# Tuning a minibinder against a Mesonia peptidase M15A domain

The surface this binder covers combines loops bearing serine, arginine and tyrosine with strands that present a serine and a tryptophan. It belongs to a peptidase M15A C-terminal domain-containing protein from Mesonia, and the binder is a helical protein of 79 residues.

Target sequence, possibly one domain of the protein: MNLNHQITENFKLSEFVLSDFYNDEQQQRVINSLTPQIIANIQQLAENLQTIRDEINAPISINIAFRPVWWEHLQGRSGRSQHTLGKAADIVCSLLPSELRKVIFRLIKERKIKNGGVGSYRTFTHYDIRETPARW

Starting binder: FEDMRAVLRRFERQIEEDPDVAEVWIAFMDEMDRLLEEAGSEEAARRYDRFVDRMHQAFEDDDDDGRHEALEEFLDFLQ

A model of the two together, with the target as the first chain:
Amino acid sequence: MNLNHQITENFKLSEFVLSDFYNDEQQQRVINSLTPQIIANIQQLAENLQTIRDEINAPISINIAFRPVWWEHLQGRSGRSQHTLGKAADIVCSLLPSELRKVIFRLIKERKIKNGGVGSYRTFTHYDIRETPARW
Amino acid sequence: FEDMRAVLRRFERQIEEDPDVAEVWIAFMDEMDRLLEEAGSEEAARRYDRFVDRMHQAFEDDDDDGRHEALEEFLDFLQ
Repeated sequence: MNLNHQITENFKLSEFVLSDFYNDEQQQRVINSLTPQIIANIQQLAENLQTIRDEINAPISINIAFRPVWWEHLQGRSGRSQHTLGKAADIVCSLLPSELRKVIFRLIKERKIKNGGVGSYRTFTHYDIRETPARW
Repeated sequence: FEDMRAVLRRFERQIEEDPDVAEVWIAFMDEMDRLLEEAGSEEAARRYDRFVDRMHQAFEDDDDDGRHEALEEFLDFLQ
């Protein structure tokens, strides 16, 4: 597996797998939890993020993306989040989270990115490529 | 804690009436942050953090029962 694989112009596979949330042992275990399907989901997610990145014309940072089920269970979570499938990312950029969400909604209306989940948080925006739209 | 209970009950009614919770949720958290700063209770702040985490999980999972349980848990603490 090549974590340095460049998926799109601005996104590498590593950006969806590595996170400061994980200590060294947890990070290795997260890497070992990747499957071909999760990688395929990450590739699709990255294509959507690249479209958002192109629209805002500024860097997007990923706070965290892939969170395996065992990690979610350790955090006391259900394990049903789109993050466990490699379909979700918590993102920040130079825009306020509310401004970024407006861009995302416009791109969805224009059918340029997947109409998935869009979540409101104070310091970041959650975006995912789930099949049935969700908003919070 | 009277003010926090009132805000929480108002939020509960708002999300029952309107399925678009994003604006209501952000406004609720802003108001609760102010009330928690005024109260200065570390335990209330910890219980609120747990409540927020549970609500975010419920939103992501589309879990109405989880949402109601989180609300009742925090309301019980605020009594």

Initially, the binder's second helix sets I26 against target S120 and pairs D33 with target R122, while its third helix contributes H56, Q57, F59, E60 and D61. Each round mutates the working design, the best so far. All structures and outcomes here are computed predictions, with nothing measured.

## Round 1: Q57L + F59M

What do Q57L + F59M do in the third helix?

Result: The modelled interface deteriorates. Binder Q57 lay against target R77, and binder F59 against target W136. Losing a polar group and an aromatic ring may spoil those pairings, but the variant cannot be placed reliably.

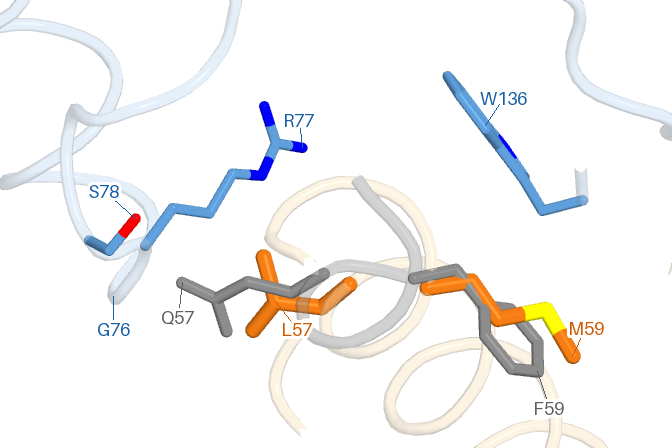
Q57L + F59M near target R77 and W136, with old side chains gray, new ones orange and target residues blue. Throughout, dashed lines are the polar contacts of just the one model drawn; a bond that most other predictions lack is treated as absent in the text.

## Round 2: A22S + I26V + D61P

How do A22S + I26V + D61P fare across two helices?

Result: The predicted interface worsens, and the binder's position becomes uncertain. Valine shortens the side chain touching target S120. Proline removes the group that hydrogen-bonded to target S78, while serine replaces an alanine that only grazed the target.

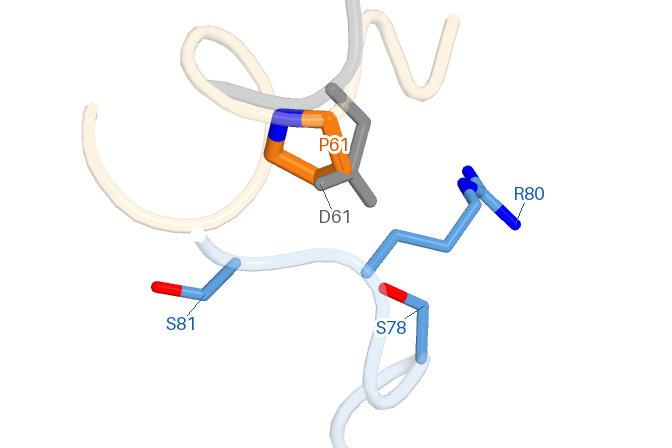
D61P beside target S78, R80 and S81.

## Round 3: Y48R + E60P + D63E

What follows from Y48R + E60P + D63E, in the third helix and the next loop?

Result: The interface deteriorates in the model, leaving no dependable arrangement. Binder Y48 and D63 were peripheral, but E60 hydrogen-bonded to target S81 and Y121. Proline lacks its carboxylate and may also distort the helix.

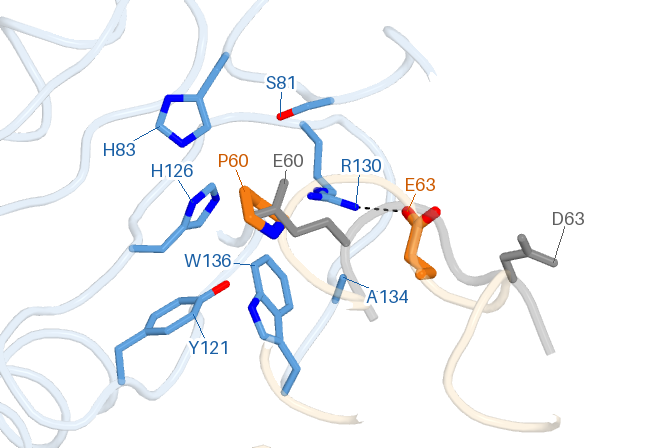
E60P + D63E with target S81, Y121 and W136.

## Round 4: F59L + E60R

How does the site respond to F59L + E60R?

Result: The modelled interface declines. Both original side chains touched target W136. A positive charge may suit these arginine-bearing target loops poorly, though the new contacts are too uncertain to tell.

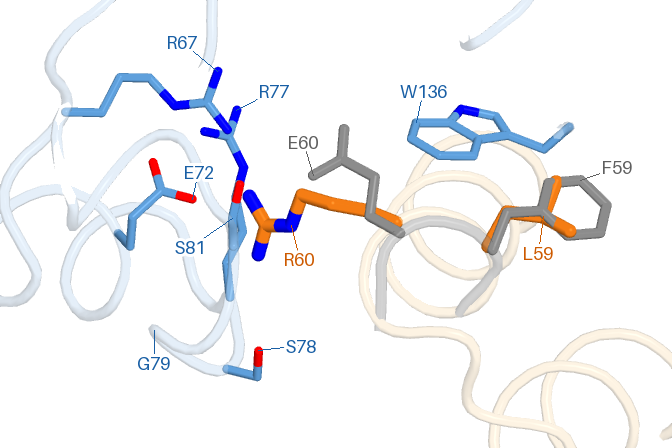
F59L + E60R overlaid on the earlier pose, near target R67, R77 and W136.

## Round 5: A22S + E60F + D61Q

What happens when A22S + E60F + D61Q remove two negative charges?

Result: The computed interface deteriorates, with no clear docking position. Phenylalanine cannot reproduce binder E60's hydrogen bonds, which is one possible cause among three changes.

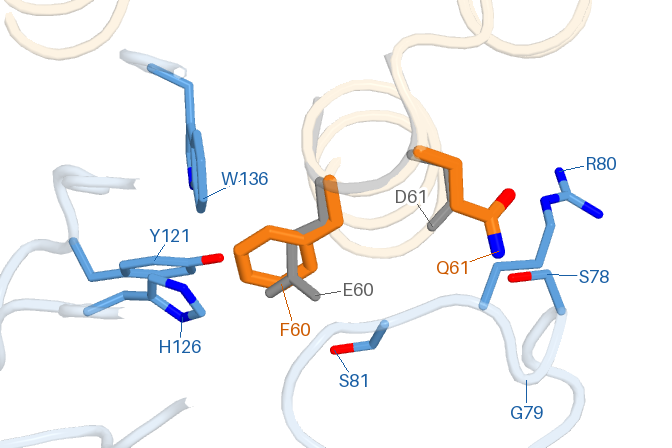
E60F + D61Q overlaid on the earlier pose, near target S78, S81 and Y121.

## Round 6: F59G + E60V + D61Q

What about three consecutive mutations, F59G + E60V + D61Q?

Result: The model gives a poorer interface and no trustworthy placement. Glycine deletes the ring that met target W136, and valine offers no polar group to target S81 or Y121.

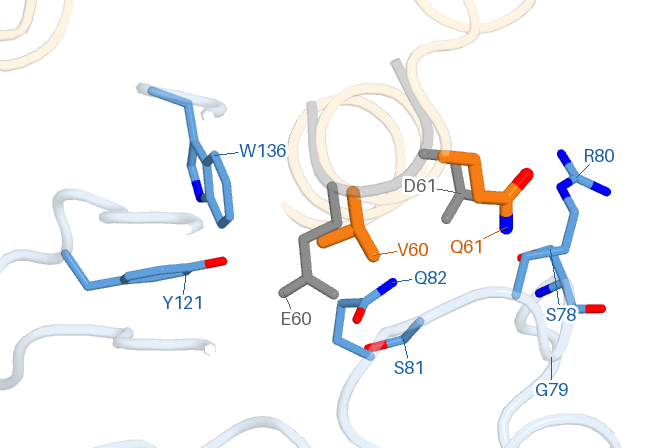
E60V + D61Q overlaid on the earlier pose, near target S78, S81 and W136.

## Round 7: E17G + Q57D + F59L

Where do E17G + Q57D + F59L lead?

Result: The modelled interface deteriorates, and its geometry is unresolved. Binder E17, in the first helix, had no lasting target contact, though glycine could loosen that helix. The other mutations alter the side chains meeting target R77 and W136.

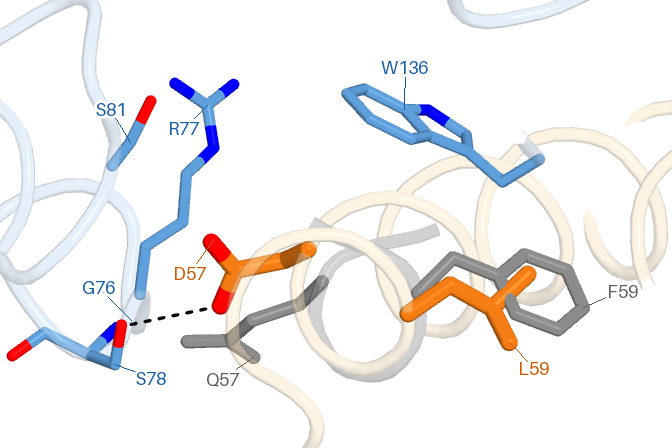
Q57D + F59L beside target R77 and W136.

## Round 8: Q57T + E60I + D61S

How does the third helix take Q57T + E60I + D61S?

Result: The predicted interface is worse, so the starting binder remains the working design. No reliable complex emerges. Removing the acids that bonded to target S78, S81 and Y121 is a plausible reason.

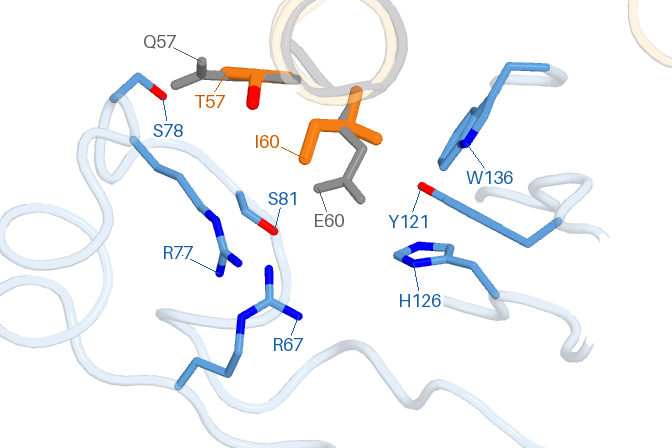
Q57T + E60I overlaid on the earlier pose, near target R77, S81 and Y121.

## Round 9: E60D + D61E

What if two acids trade lengths through E60D + D61E?

Result: The modelled interface improves, and both mutations enter the working design. Binder D60 gives up the hydrogen bond to target Y121, keeps target S81 and W136 as partners, and gains a salt bridge and backbone hydrogen bond with target R130. Binder E61 still bonds to target S78 and now rests against target R80 and S81. Together these gains appear to outweigh the nearby like charges of target D128 and E72.

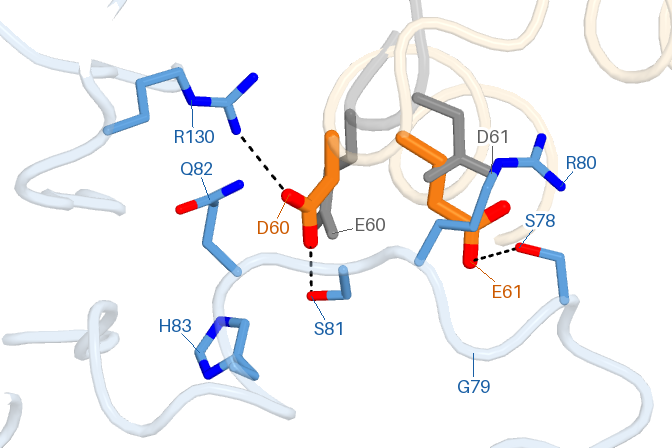
E60D + D61E among target S78, R80, S81 and R130.

## Round 10: D60E + E61Q

What do D60E + E61Q make of the same pair?

Result: The modelled interface deteriorates sharply, and the binder has no settled position. Lengthening binder residue 60 may disturb its bridge to target R130, while residue 61 loses its charge beside target R80. The two effects cannot be separated here.

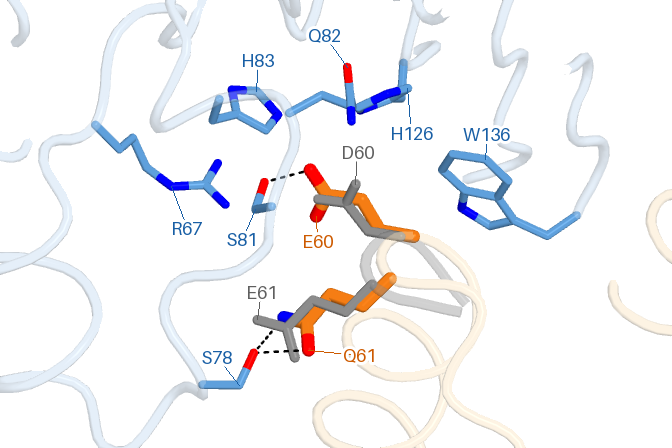
D60E + E61Q with target R67, S78 and S81.

## Round 11: I26Y + H56I + D60W

How do I26Y + H56I + D60W affect the fit?

Result: A large deterioration follows in the predicted interface. Binder I26 and H56 both contacted target S120, and binder D60 paired with target R130. Added bulk and lost charge are likely problems, although the new arrangement is unknown.

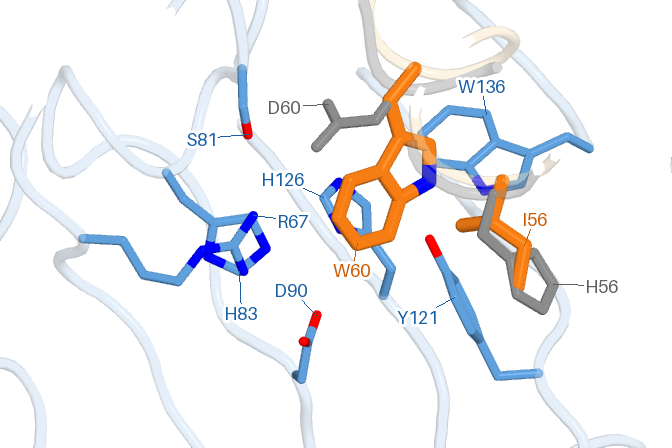
H56I + D60W overlaid on the earlier pose, near target H83, Y121 and W136.

## Round 12: A22Q + D60E

What comes of lengthening two side chains with A22Q + D60E?

Result: The modelled interface holds about level, and neither mutation is kept. Binder Q22 reaches target F105 and hydrogen-bonds to target S120 and the backbone of target V118 and W136. Binder E60 forms its salt bridge with target R67 instead of R130. Glutamate can therefore fit here, though one mutation may offset the other.

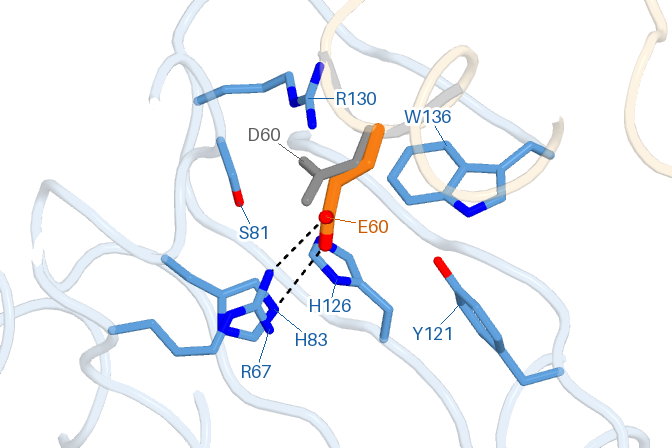
D60E among target R67, S81, H83 and R130.

## Round 13: D49N + V52P

What do D49N + V52P change earlier in the third helix?

Result: The computed interface becomes far worse, with no credible placement. Both original residues only brushed target R122, so contacts explain little. Proline may disrupt the helix that carries binder residues 56 to 61.

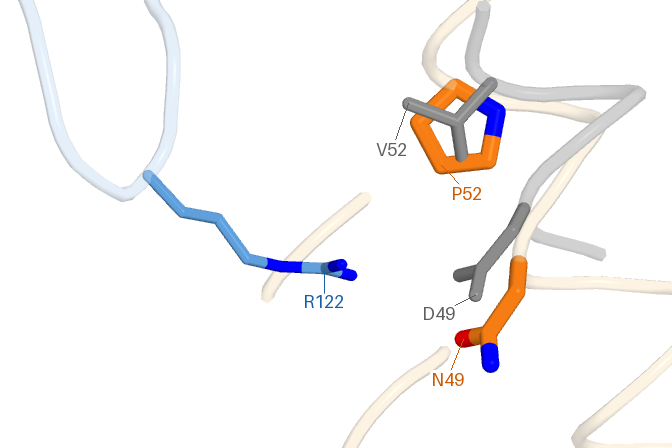
D49N + V52P near target R122.

## Round 14: D18V + D20N + H56G

How do the loop mutations D18V + D20N play out with H56G in the third helix?

Result: The modelled interface improves greatly, and all three are carried forward. Binder H56 bonded to the backbone of target S120 and leaned on target Y121; G56 bonds to that tyrosine through its own backbone. Binder W25 and M29 now engage target S120, and binder D33 lies against target R122.

Removing the histidine may let the helices settle closer. Binder residues 18 and 20 make no steady target contact before or after, but an indirect contribution remains possible.

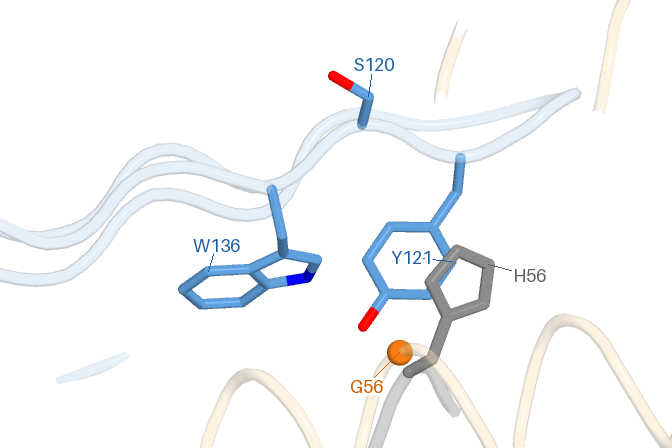
H56G with target S120, Y121 and W136.

## Round 15: Y48F + D49L

What is the effect of the more hydrophobic Y48F + D49L?

Result: The predicted interface is essentially unchanged, and the working design stays. Binder Y48's contact and D49's salt bridge with target R122 both disappear, suggesting that they are dispensable here.

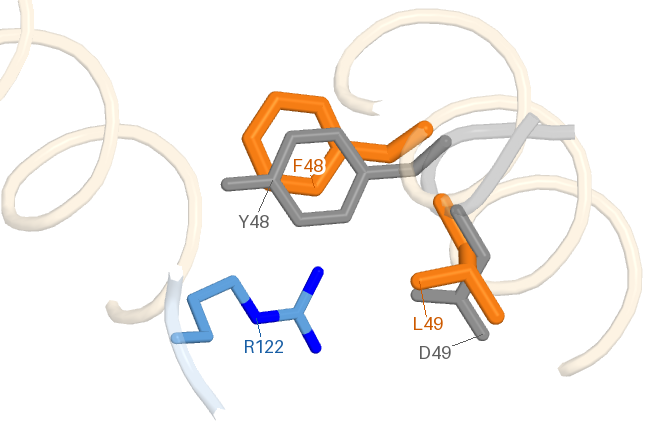
Y48F + D49L near target R122.

## Round 16: A22L + E61D

What happens as one side chain grows and another shrinks in A22L + E61D?

Result: The model rates the interface about the same, so neither is adopted. Binder L22 adds contact with target F105, and binder D61 keeps the bond to target S78 while adding backbone bonds along that loop. Binder I26 and D33 lose packing against target S120 and R122, perhaps cancelling the gains.

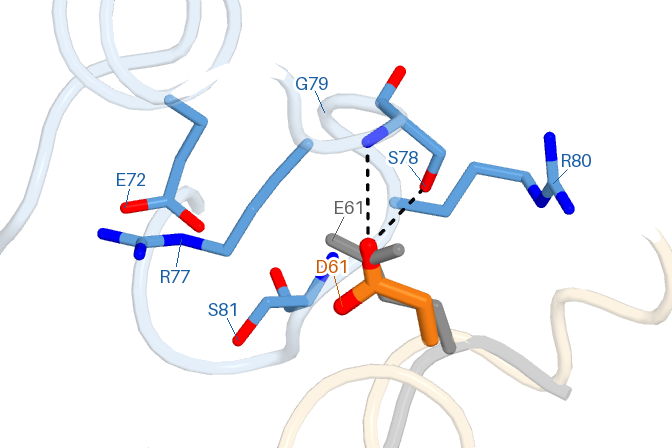
E61D beside target S78, R80 and S81.

## Round 17: V21A + E61Q

How does the design respond to V21A + E61Q?

Result: The modelled interface deteriorates markedly. Alanine loses the contact that binder V21, in the second helix, made with target W136. Binder Q61 retains target S78, R80 and S81 as partners but has no charge. Lost packing is a plausible cause, yet every variant with glutamine at 61 has fared worse, so charge may matter too.

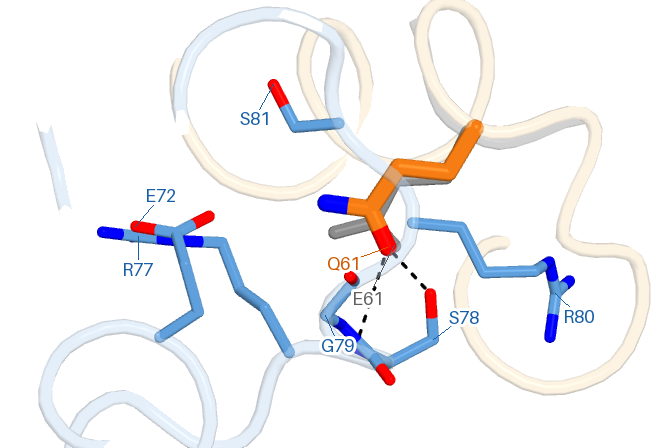
E61Q beside target S78, G79, R80 and S81.

## Round 18: A22Y + A45D

What does replacing two alanines through A22Y + A45D bring?

Result: The modelled interface improves, and both are kept. Binder Y22 preserves contact with target R135 and W136, reaches target F105 and hydrogen-bonds to target R101. In the third helix, binder D45 forms a new salt bridge with target R122. Binder M29 and V52 also gain contact with that arginine, while binder I26 and D33 lose some packing. Either mutation could account for the benefit.

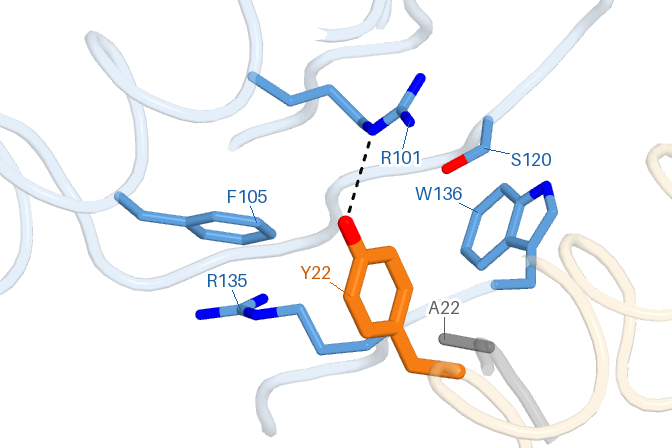
A22Y among target R101, F105, R135 and W136.

## What this target wants from a binder

The best design carries D18V + D20N + A22Y + A45D + H56G + E60D + D61E. Its interface is confidently predicted and far better than the starting one in the model.

Final sequence: FEDMRAVLRRFERQIEEVPNVYEVWIAFMDEMDRLLEEAGSEEADRRYDRFVDRMGQAFDEDDDDGRHEALEEFLDFLQ

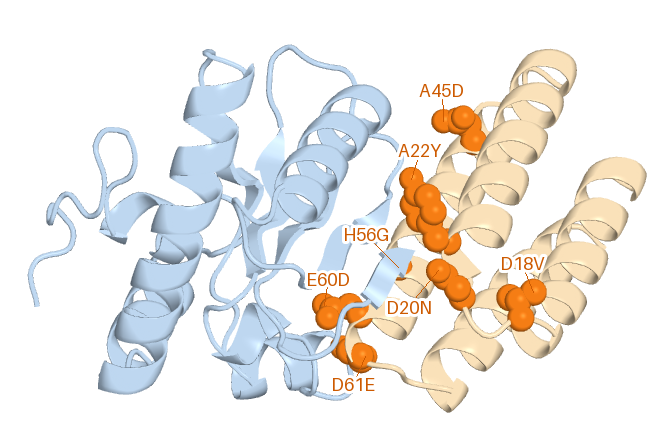
The final complex, with the target pale blue, the binder pale orange and side chains that differ from the start as orange spheres.

The predictions favor acids at binder positions 60 and 61, facing target R130 and the target loop from S78 to S81. Aspartate followed by glutamate is the retained pair, though other lengths are tolerated in some combinations.

They also favor hydrophobic side chains around target W136, supplied by binder V21, Y22, W25 and F59. Tyrosine at 22 offers both a ring for packing and a hydroxyl for target R101, while glycine at binder position 56 appears to allow a close approach to target Y121. Binder D33, D45 and D49 give target R122 acidic partners, although the last seems optional.

The models argue against removing the acids at 60 and 61, putting proline in the third helix, or trimming the side chains around target W136. Because every round combines mutations, each of these single-position preferences remains an inference.